# Designing a minibinder against SoxY

A single tryptophan sits in a loop of the thiosulfate oxidation carrier protein SoxY, from unclassified Gammaproteobacteria. It belongs to a broad site, built largely from strands, that a 78-residue minibinder is modelled to cover. All structures here are computed, and every effect on binding is a judgment drawn from those predictions, not a measurement.

Target sequence: MQRRTFLGATLAAAECALLAGAGLLKPQRALAAWPAAAFNAETLDAALRALSGGAPISDSDAIVLQAPEQAADGRTVPVDVISKIPGTRSIALLSEKNPFPALSRFELTPAVSPSLSARIKMGGTGRVVALVEADGRYYSTSRRVEVAVGGC

Starting binder: DVDVTITVDGNDVTIDIDNDDEDRYTDVIVKITSSDGKASVTPYFFVPPDGDQTATITFKNLDISKDDLEIEIEIYIQ

Each round mutates the best design so far, initially the starting binder. Mutated residues are always the binder's, and the residues they contact are the target's.

## Round 1: phenylalanine in place of Tyr76

Tyr76, in the binder's last strand, packs against and hydrogen-bonds to the target's Gln2. The phenylalanine variant is predicted to perform on par with the starting design and is set aside. Lacking the hydroxyl, Phe76 makes no lasting contact, which suggests that tyrosine's bond contributes little.

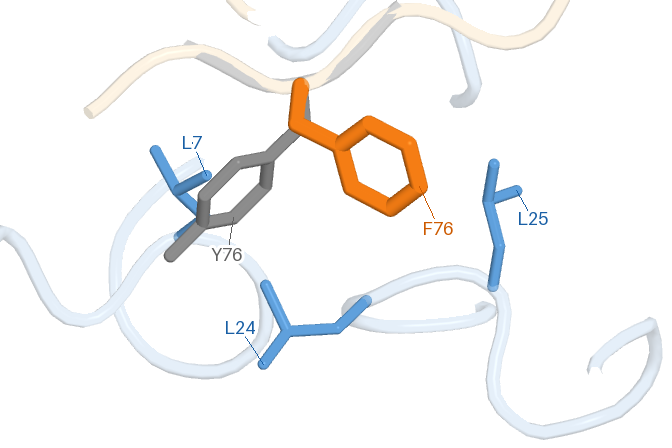
Phenylalanine (orange) in place of Tyr76 (gray), with the old binder laid onto the new pose and target Leu7, Leu24 and Leu25 in blue. Each close-up shows one of several predicted models, with close polar atoms joined by dashes; the discussion ignores those that don't recur across predictions.

## Round 2: asparagine in place of Ser40, glutamine in place of Ala55, asparagine in place of Gln78

Ser40 pairs its backbone with Thr109, Ala55 rests on Phe106, and Gln78 has no steady partner. Together, the mutations are expected to lower affinity sharply and are dropped. Asn40 keeps the pairing and Asn78 stays free, but Gln55 turns to Ser104, Leu116 and Ala118. The pose shifts, and the binder's Phe45 and Ile57 lose Phe106. Disturbed packing around that ring is a plausible cause, though no single mutation can be blamed.

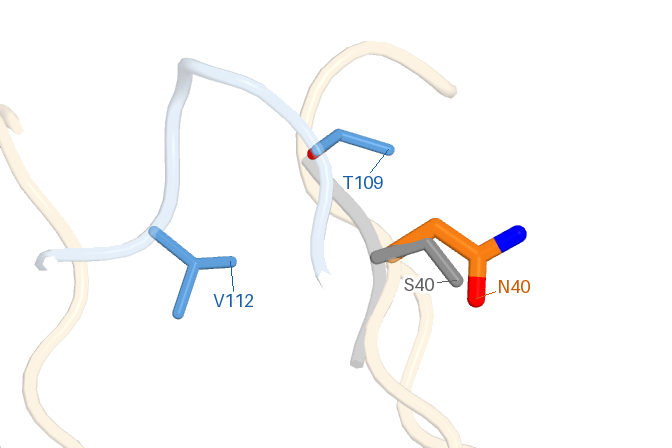
Asparagine in place of Ser40, with target Thr109 and Val112.

## Round 3: asparagine in place of Tyr44, arginine in place of Ile73, valine in place of Ile75

Tyr44, in the fourth strand, lies against Ala32, Trp34, Pro35 and Phe39, pairs with Arg105 and hydrogen-bonds to Glu107. Ile73 and Ile75 pair with Leu7 and Thr5. Predicted affinity stands level with that of the best design so far, which is retained. The pose shifts and both isoleucine pairings disappear, while Asn44 still reaches Trp34, Phe39 and Arg105. So extended an interface may be able to absorb local losses.

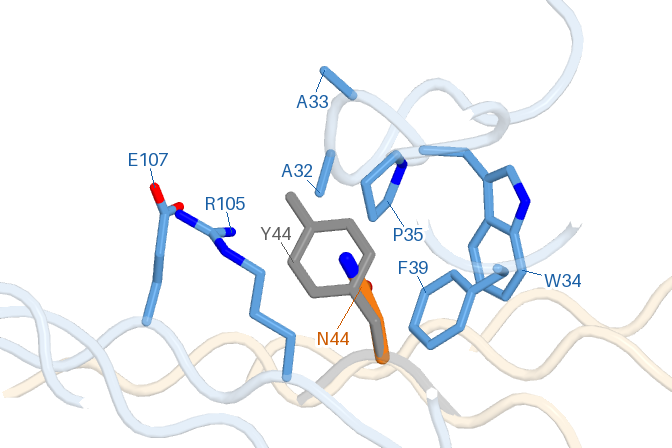
Asparagine in place of Tyr44, with target Trp34, Phe39, Arg105 and Glu107.

## Round 4: histidine in place of Val8, tyrosine in place of Asp9, tryptophan in place of Asp67

Val8 touches Ala13, Asp9 lies near the like-charged Glu15, and Asp67 grazes Ala13. The computed outcome for binding is no change, so the mutations are left behind. His8 keeps Ala13, while neither Tyr9 nor Trp67 finds a partner. The repulsion from Glu15 may have been mild.

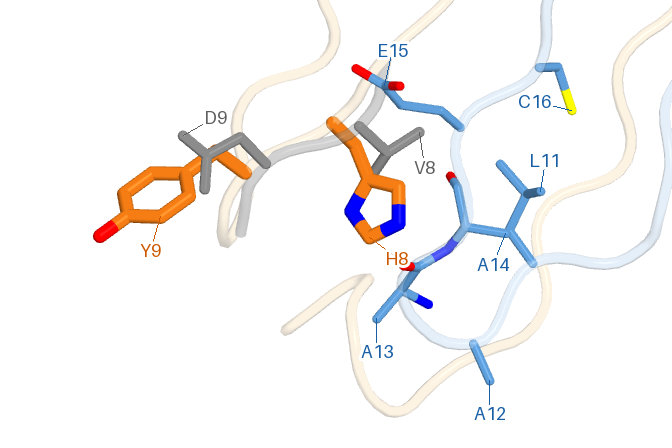
Histidine in place of Val8 and tyrosine in place of Asp9, with target Ala13 and Glu15.

## Round 5: aspartate in place of Glu70

Glu70, in the last strand, only brushes Ala9 and Thr10. If the binder takes on aspartate, its predicted engagement is preserved, and the design stays as it was. The shorter acid loses contacts that were probably marginal anyway.

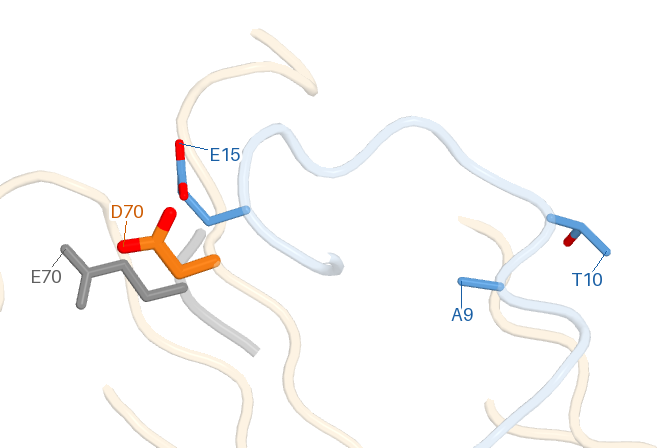
Aspartate in place of Glu70, with target Ala9, Thr10 and Glu15.

## Round 6: lysine in place of Tyr44

Tyr44 spans the Trp34 patch and reaches Glu107. The lysine variant is predicted to match the best design so far and is not adopted. Lys44 loses Trp34 but keeps Pro35, Phe39 and the backbone pairing. It bonds to the Ala33 backbone and forms a salt bridge with Glu107, though it sits near the positive Arg105. These gains and losses may cancel.

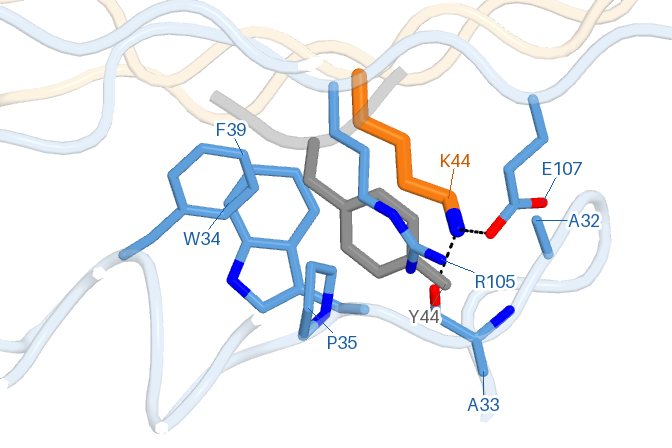
Lysine in place of Tyr44, with target Ala33, Phe39, Arg105 and Glu107.

## Round 7: glutamine in place of Lys31, serine in place of Ala55, isoleucine in place of Glu74

The binder's Lys31 grazes the target's Leu31, and Ala55 rests on Phe106. Glu74 forms a salt bridge with Arg4, packs on Leu31 and bonds to its backbone. The combination is expected to lower affinity and is discarded. In a shifted pose, Gln31 loses contact, Ser55 keeps Phe106, and Ile74 touches only Pro27. Isoleucine's side chain cannot hydrogen-bond, which may be part of the cost.

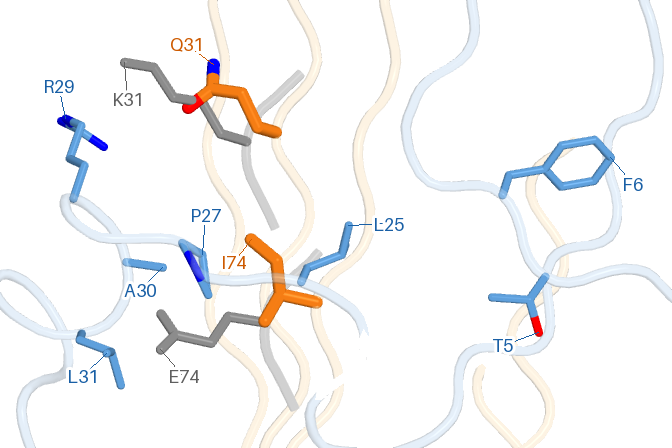
Isoleucine in place of Glu74 and glutamine in place of Lys31, with target Phe6, Pro27 and Leu31.

## Round 8: arginine in place of Pro49

Pro49, in a loop, barely reaches Lys121. Predicted affinity with arginine stands below that of the best design so far, so proline stays. Arg49 grazes the same lysine, and the contacts do not explain the decline. Lost loop rigidity or charge repulsion could contribute.

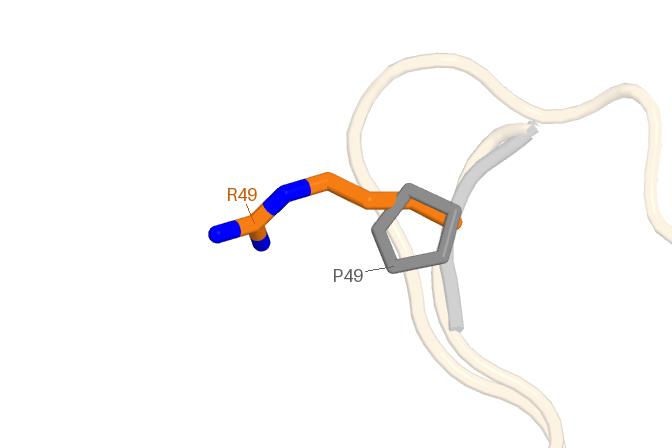
Arginine in place of Pro49, with the old binder laid onto the new pose and no target residue close enough to draw.

## Round 9: aspartate in place of Ser40, serine in place of Asp68, arginine in place of Leu69

Ser40 and Leu69 pair their backbones with Thr109 and Leu11, and Asp68 touches Thr10. The modelled outcome for binding is a decline, and the set is rejected. The pose shifts: Asp40 still bonds to Thr109 but loses the backbone pairing, and Ser68 and Arg69 lose contact. Loosening two strands at once may be responsible.

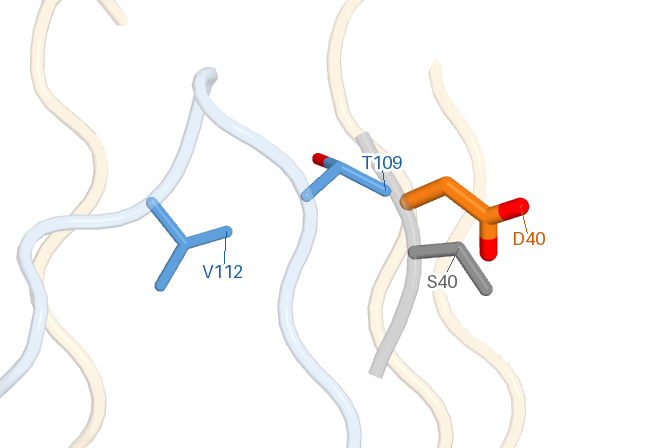
Aspartate in place of Ser40, with target Thr109 and Val112.

## Round 10: histidine in place of Val41, threonine in place of Gln53, valine in place of Asp68

Val41 packs against Leu108 and Val112, Gln53 bonds to the Leu103 backbone, and Asp68 touches Thr10. With all three mutations, predicted engagement is impaired, so none is kept. His41 adds Phe106 and a bond to the Glu107 backbone, Thr53 switches to the Arg119 backbone, and Val68 loses contact. Polar histidine may suit its hydrophobic surroundings poorly, but its effect is not isolated.

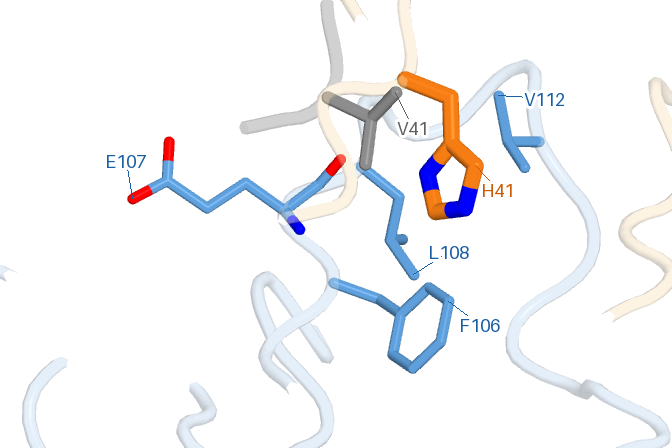
Histidine in place of Val41, with target Phe106, Glu107, Leu108 and Val112.

## Round 11: alanine in place of Val8, valine in place of Leu69, tryptophan in place of Glu72

Val8 touches Ala13, Leu69 pairs with Leu11, and Glu72 lies against Phe6 and Leu31. This variant is predicted to perform on par with the best design so far and goes no further. Ala8 moves to Leu11, Val69 keeps the pairing, and Trp72 trades Phe6 for Gly8, Lys26 and Gln28. The larger ring apparently finds room without a net benefit.

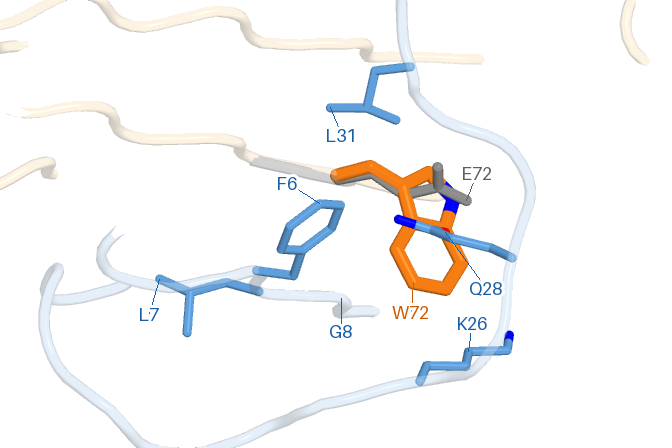
Tryptophan in place of Glu72, with target Phe6, Gly8, Lys26, Gln28 and Leu31.

## Round 12: tryptophan in place of Tyr44

Tyr44 contacts both the Trp34 patch and Glu107. Tryptophan here is expected to lower affinity and is not taken forward. Trp44 keeps Ala32, Pro35, Phe39 and the backbone pairing but loses Trp34 and Glu107. Since the asparagine and lysine variants each tolerate losing one of those partners, the cause may be excess bulk or losing both together.

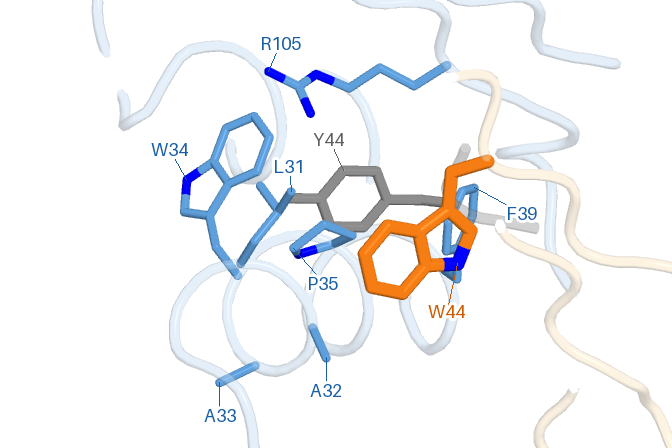
Tryptophan in place of Tyr44, with target Ala32, Trp34, Pro35 and Phe39.

## Round 13: leucine in place of Ile6, glutamate in place of Pro48, glutamate in place of Lys60

Ile6 pairs with Leu18, and Pro48 grazes Lys121. Lys60 bonds to the Pro110 and Ala111 backbones and packs along Ala111 to Ser113. Computed affinity stands level with that of the best design so far, which remains. Leu6 loses its pairing, Glu48 forms a salt bridge with Lys121, and Glu60 keeps the Ala111 pairing while exchanging Pro110 for a bond to Ser113. The new polar contacts may simply offset the losses.

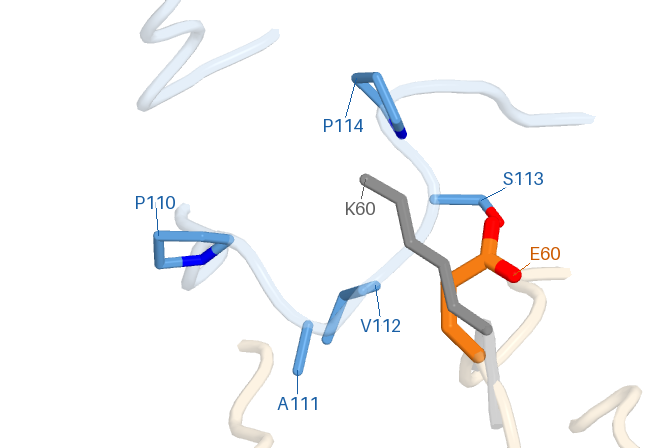
Glutamate in place of Lys60, with target Pro110, Ala111 and Ser113.

## Round 14: glutamate in place of Tyr76

Tyr76 packs against Gln2 and hydrogen-bonds to it. The predicted outcome for binding is an improvement, and this variant becomes the best design so far. Glu76 keeps Gln2 and adds packing and a salt bridge with Arg4, while the binder's Ile71 gains Leu18. An acid probably complements this arginine-bearing strand as neither tyrosine nor phenylalanine can.

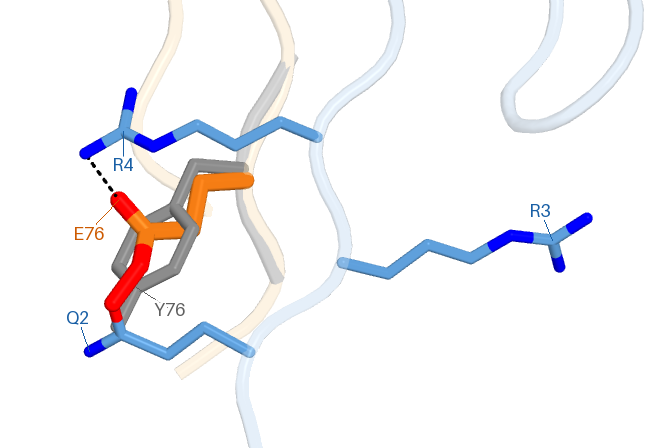
Glutamate in place of Tyr76, with target Gln2, Arg3 and Arg4.

## Round 15: glutamine in place of Glu74

Glu74 now bridges to Arg4, packs against Phe6, Ala30 and Leu31, and bonds to the Leu31 backbone. If the binder takes on glutamine, its predicted engagement is preserved, and glutamate stays. Gln74 keeps all of these except the salt bridge. With Glu76 also serving Arg4, this charge seems dispensable.

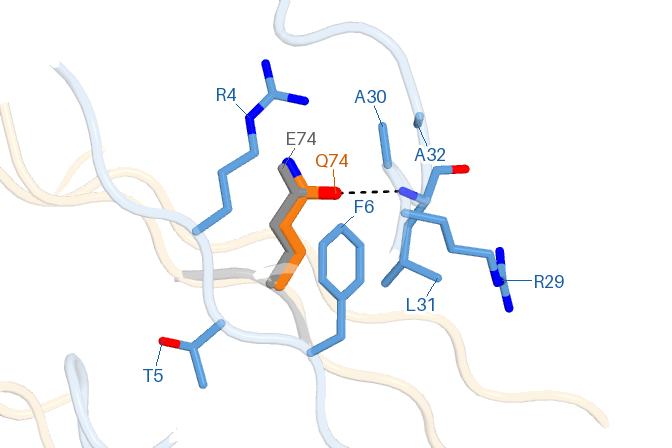
Glutamine in place of Glu74, with target Arg4, Phe6, Ala30 and Leu31.

## Round 16: alanine in place of Pro43, leucine in place of Phe46, methionine in place of Leu62

Pro43 rests on Phe106, and Leu62 on Ala13. Phe46 packs against Trp34, Phe39 and Phe100 and pairs with Leu103. The variant is predicted to outperform the best design so far, and all three mutations are carried forward. Ala43 and Leu46 keep the same partners, while Met62 loses contact, so the contacts do not explain the gain. Alanine may regularize the strand, or leucine may fit the aromatic cluster more easily; neither is tested alone.

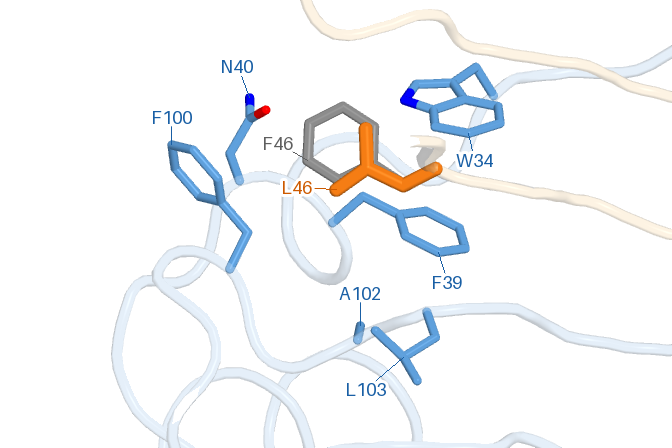
Leucine in place of Phe46, with target Trp34, Phe39, Phe100 and Leu103.

## Round 17: asparagine in place of Glu70

Glu70 just skims Ala9. Asparagine is expected to leave affinity intact and is not adopted. Asn70 makes the same faint contact, suggesting that charge matters as little here as length does.

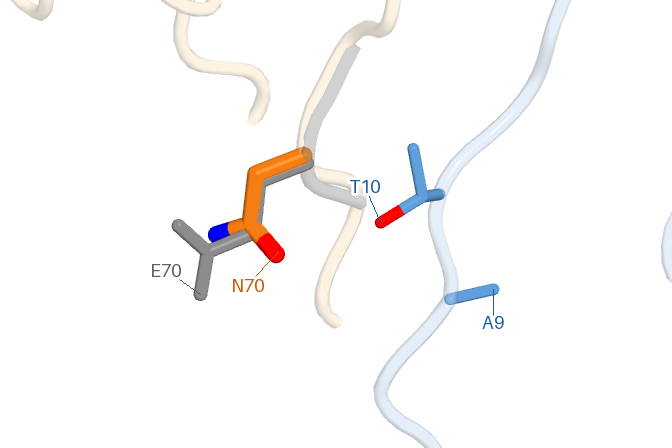
Asparagine in place of Glu70, with target Ala9 and Thr10.

## Round 18: valine in place of Ile17, leucine in place of Ile64, leucine in place of Lys66

Ile17, in the second strand, and the loop residues Ile64 and Lys66 have no steady target partners. Predicted affinity stands level with that of the best design so far, which is kept. The replacements find no partners either, probably explaining their lack of effect.

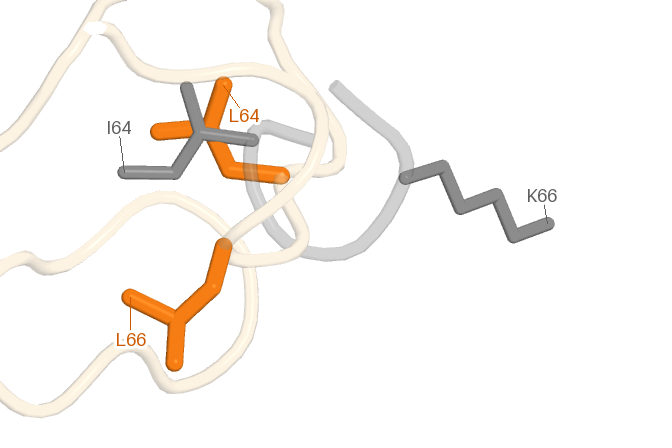
Leucine in place of Lys66 and of Ile64, with the old binder laid onto the new pose and no target residue close enough to draw.

## Round 19: leucine in place of Lys66

Lys66 makes no lasting contact with the target. The computed outcome for binding is no change, and lysine stays. The pose shifts and the binder's Val41 gains Phe106, but Leu66 itself has no partner, so this position appears peripheral.

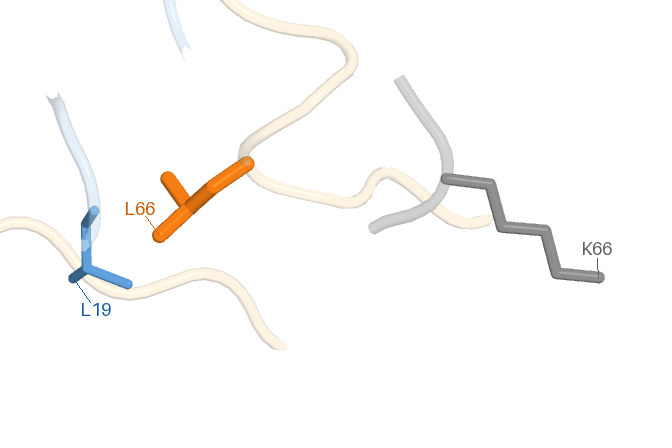
Leucine in place of Lys66, with the old binder laid onto the new pose and target Leu19 shown.

## The final design

The best design overall comes from round 16 and carries Ala43, Leu46, Met62 and Glu76. It is predicted to bind far better than the starting binder, with a confidently modelled interface.

Final binder: DVDVTITVDGNDVTIDIDNDDEDRYTDVIVKITSSDGKASVTAYFLVPPDGDQTATITFKNMDISKDDLEIEIEIEIQ

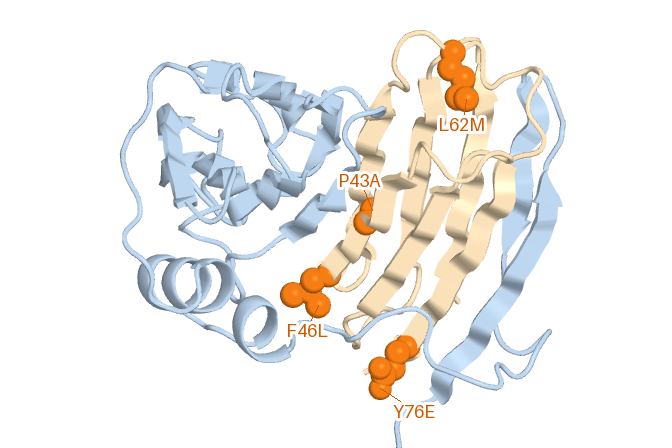
The final complex, with the target pale blue, the binder pale orange and the changed side chains as orange spheres.

## What this target wants from a binder

The predictions favor extensive backbone pairing. Binder positions 40 to 46 run along the target's Thr109 to Leu103, positions 54 to 60 along Arg119 to Ala111, and positions 69 to 75 along Leu11 to Thr5.

On that framework, the models favor nonpolar side chains at binder positions 43, 45, 55 and 57 around the target's Phe106, valine at 41 against Leu108, and a hydrophobic residue such as leucine at 46 against Trp34, Phe39 and Phe100. The clearest single predicted gain is glutamate at 76, facing Gln2 and Arg4. Position 74 accepts glutamate or glutamine, both bonding to the Leu31 backbone, and position 44 accepts tyrosine or lysine. Positions 66 and 70 tolerate the replacements tried.

The predictions argue against tryptophan at 44 and arginine at 49. More tentatively, because these mutations come only in combinations, they discourage replacing Ser40 or Asp68, placing polar residues at 41 or 55, and putting isoleucine at 74.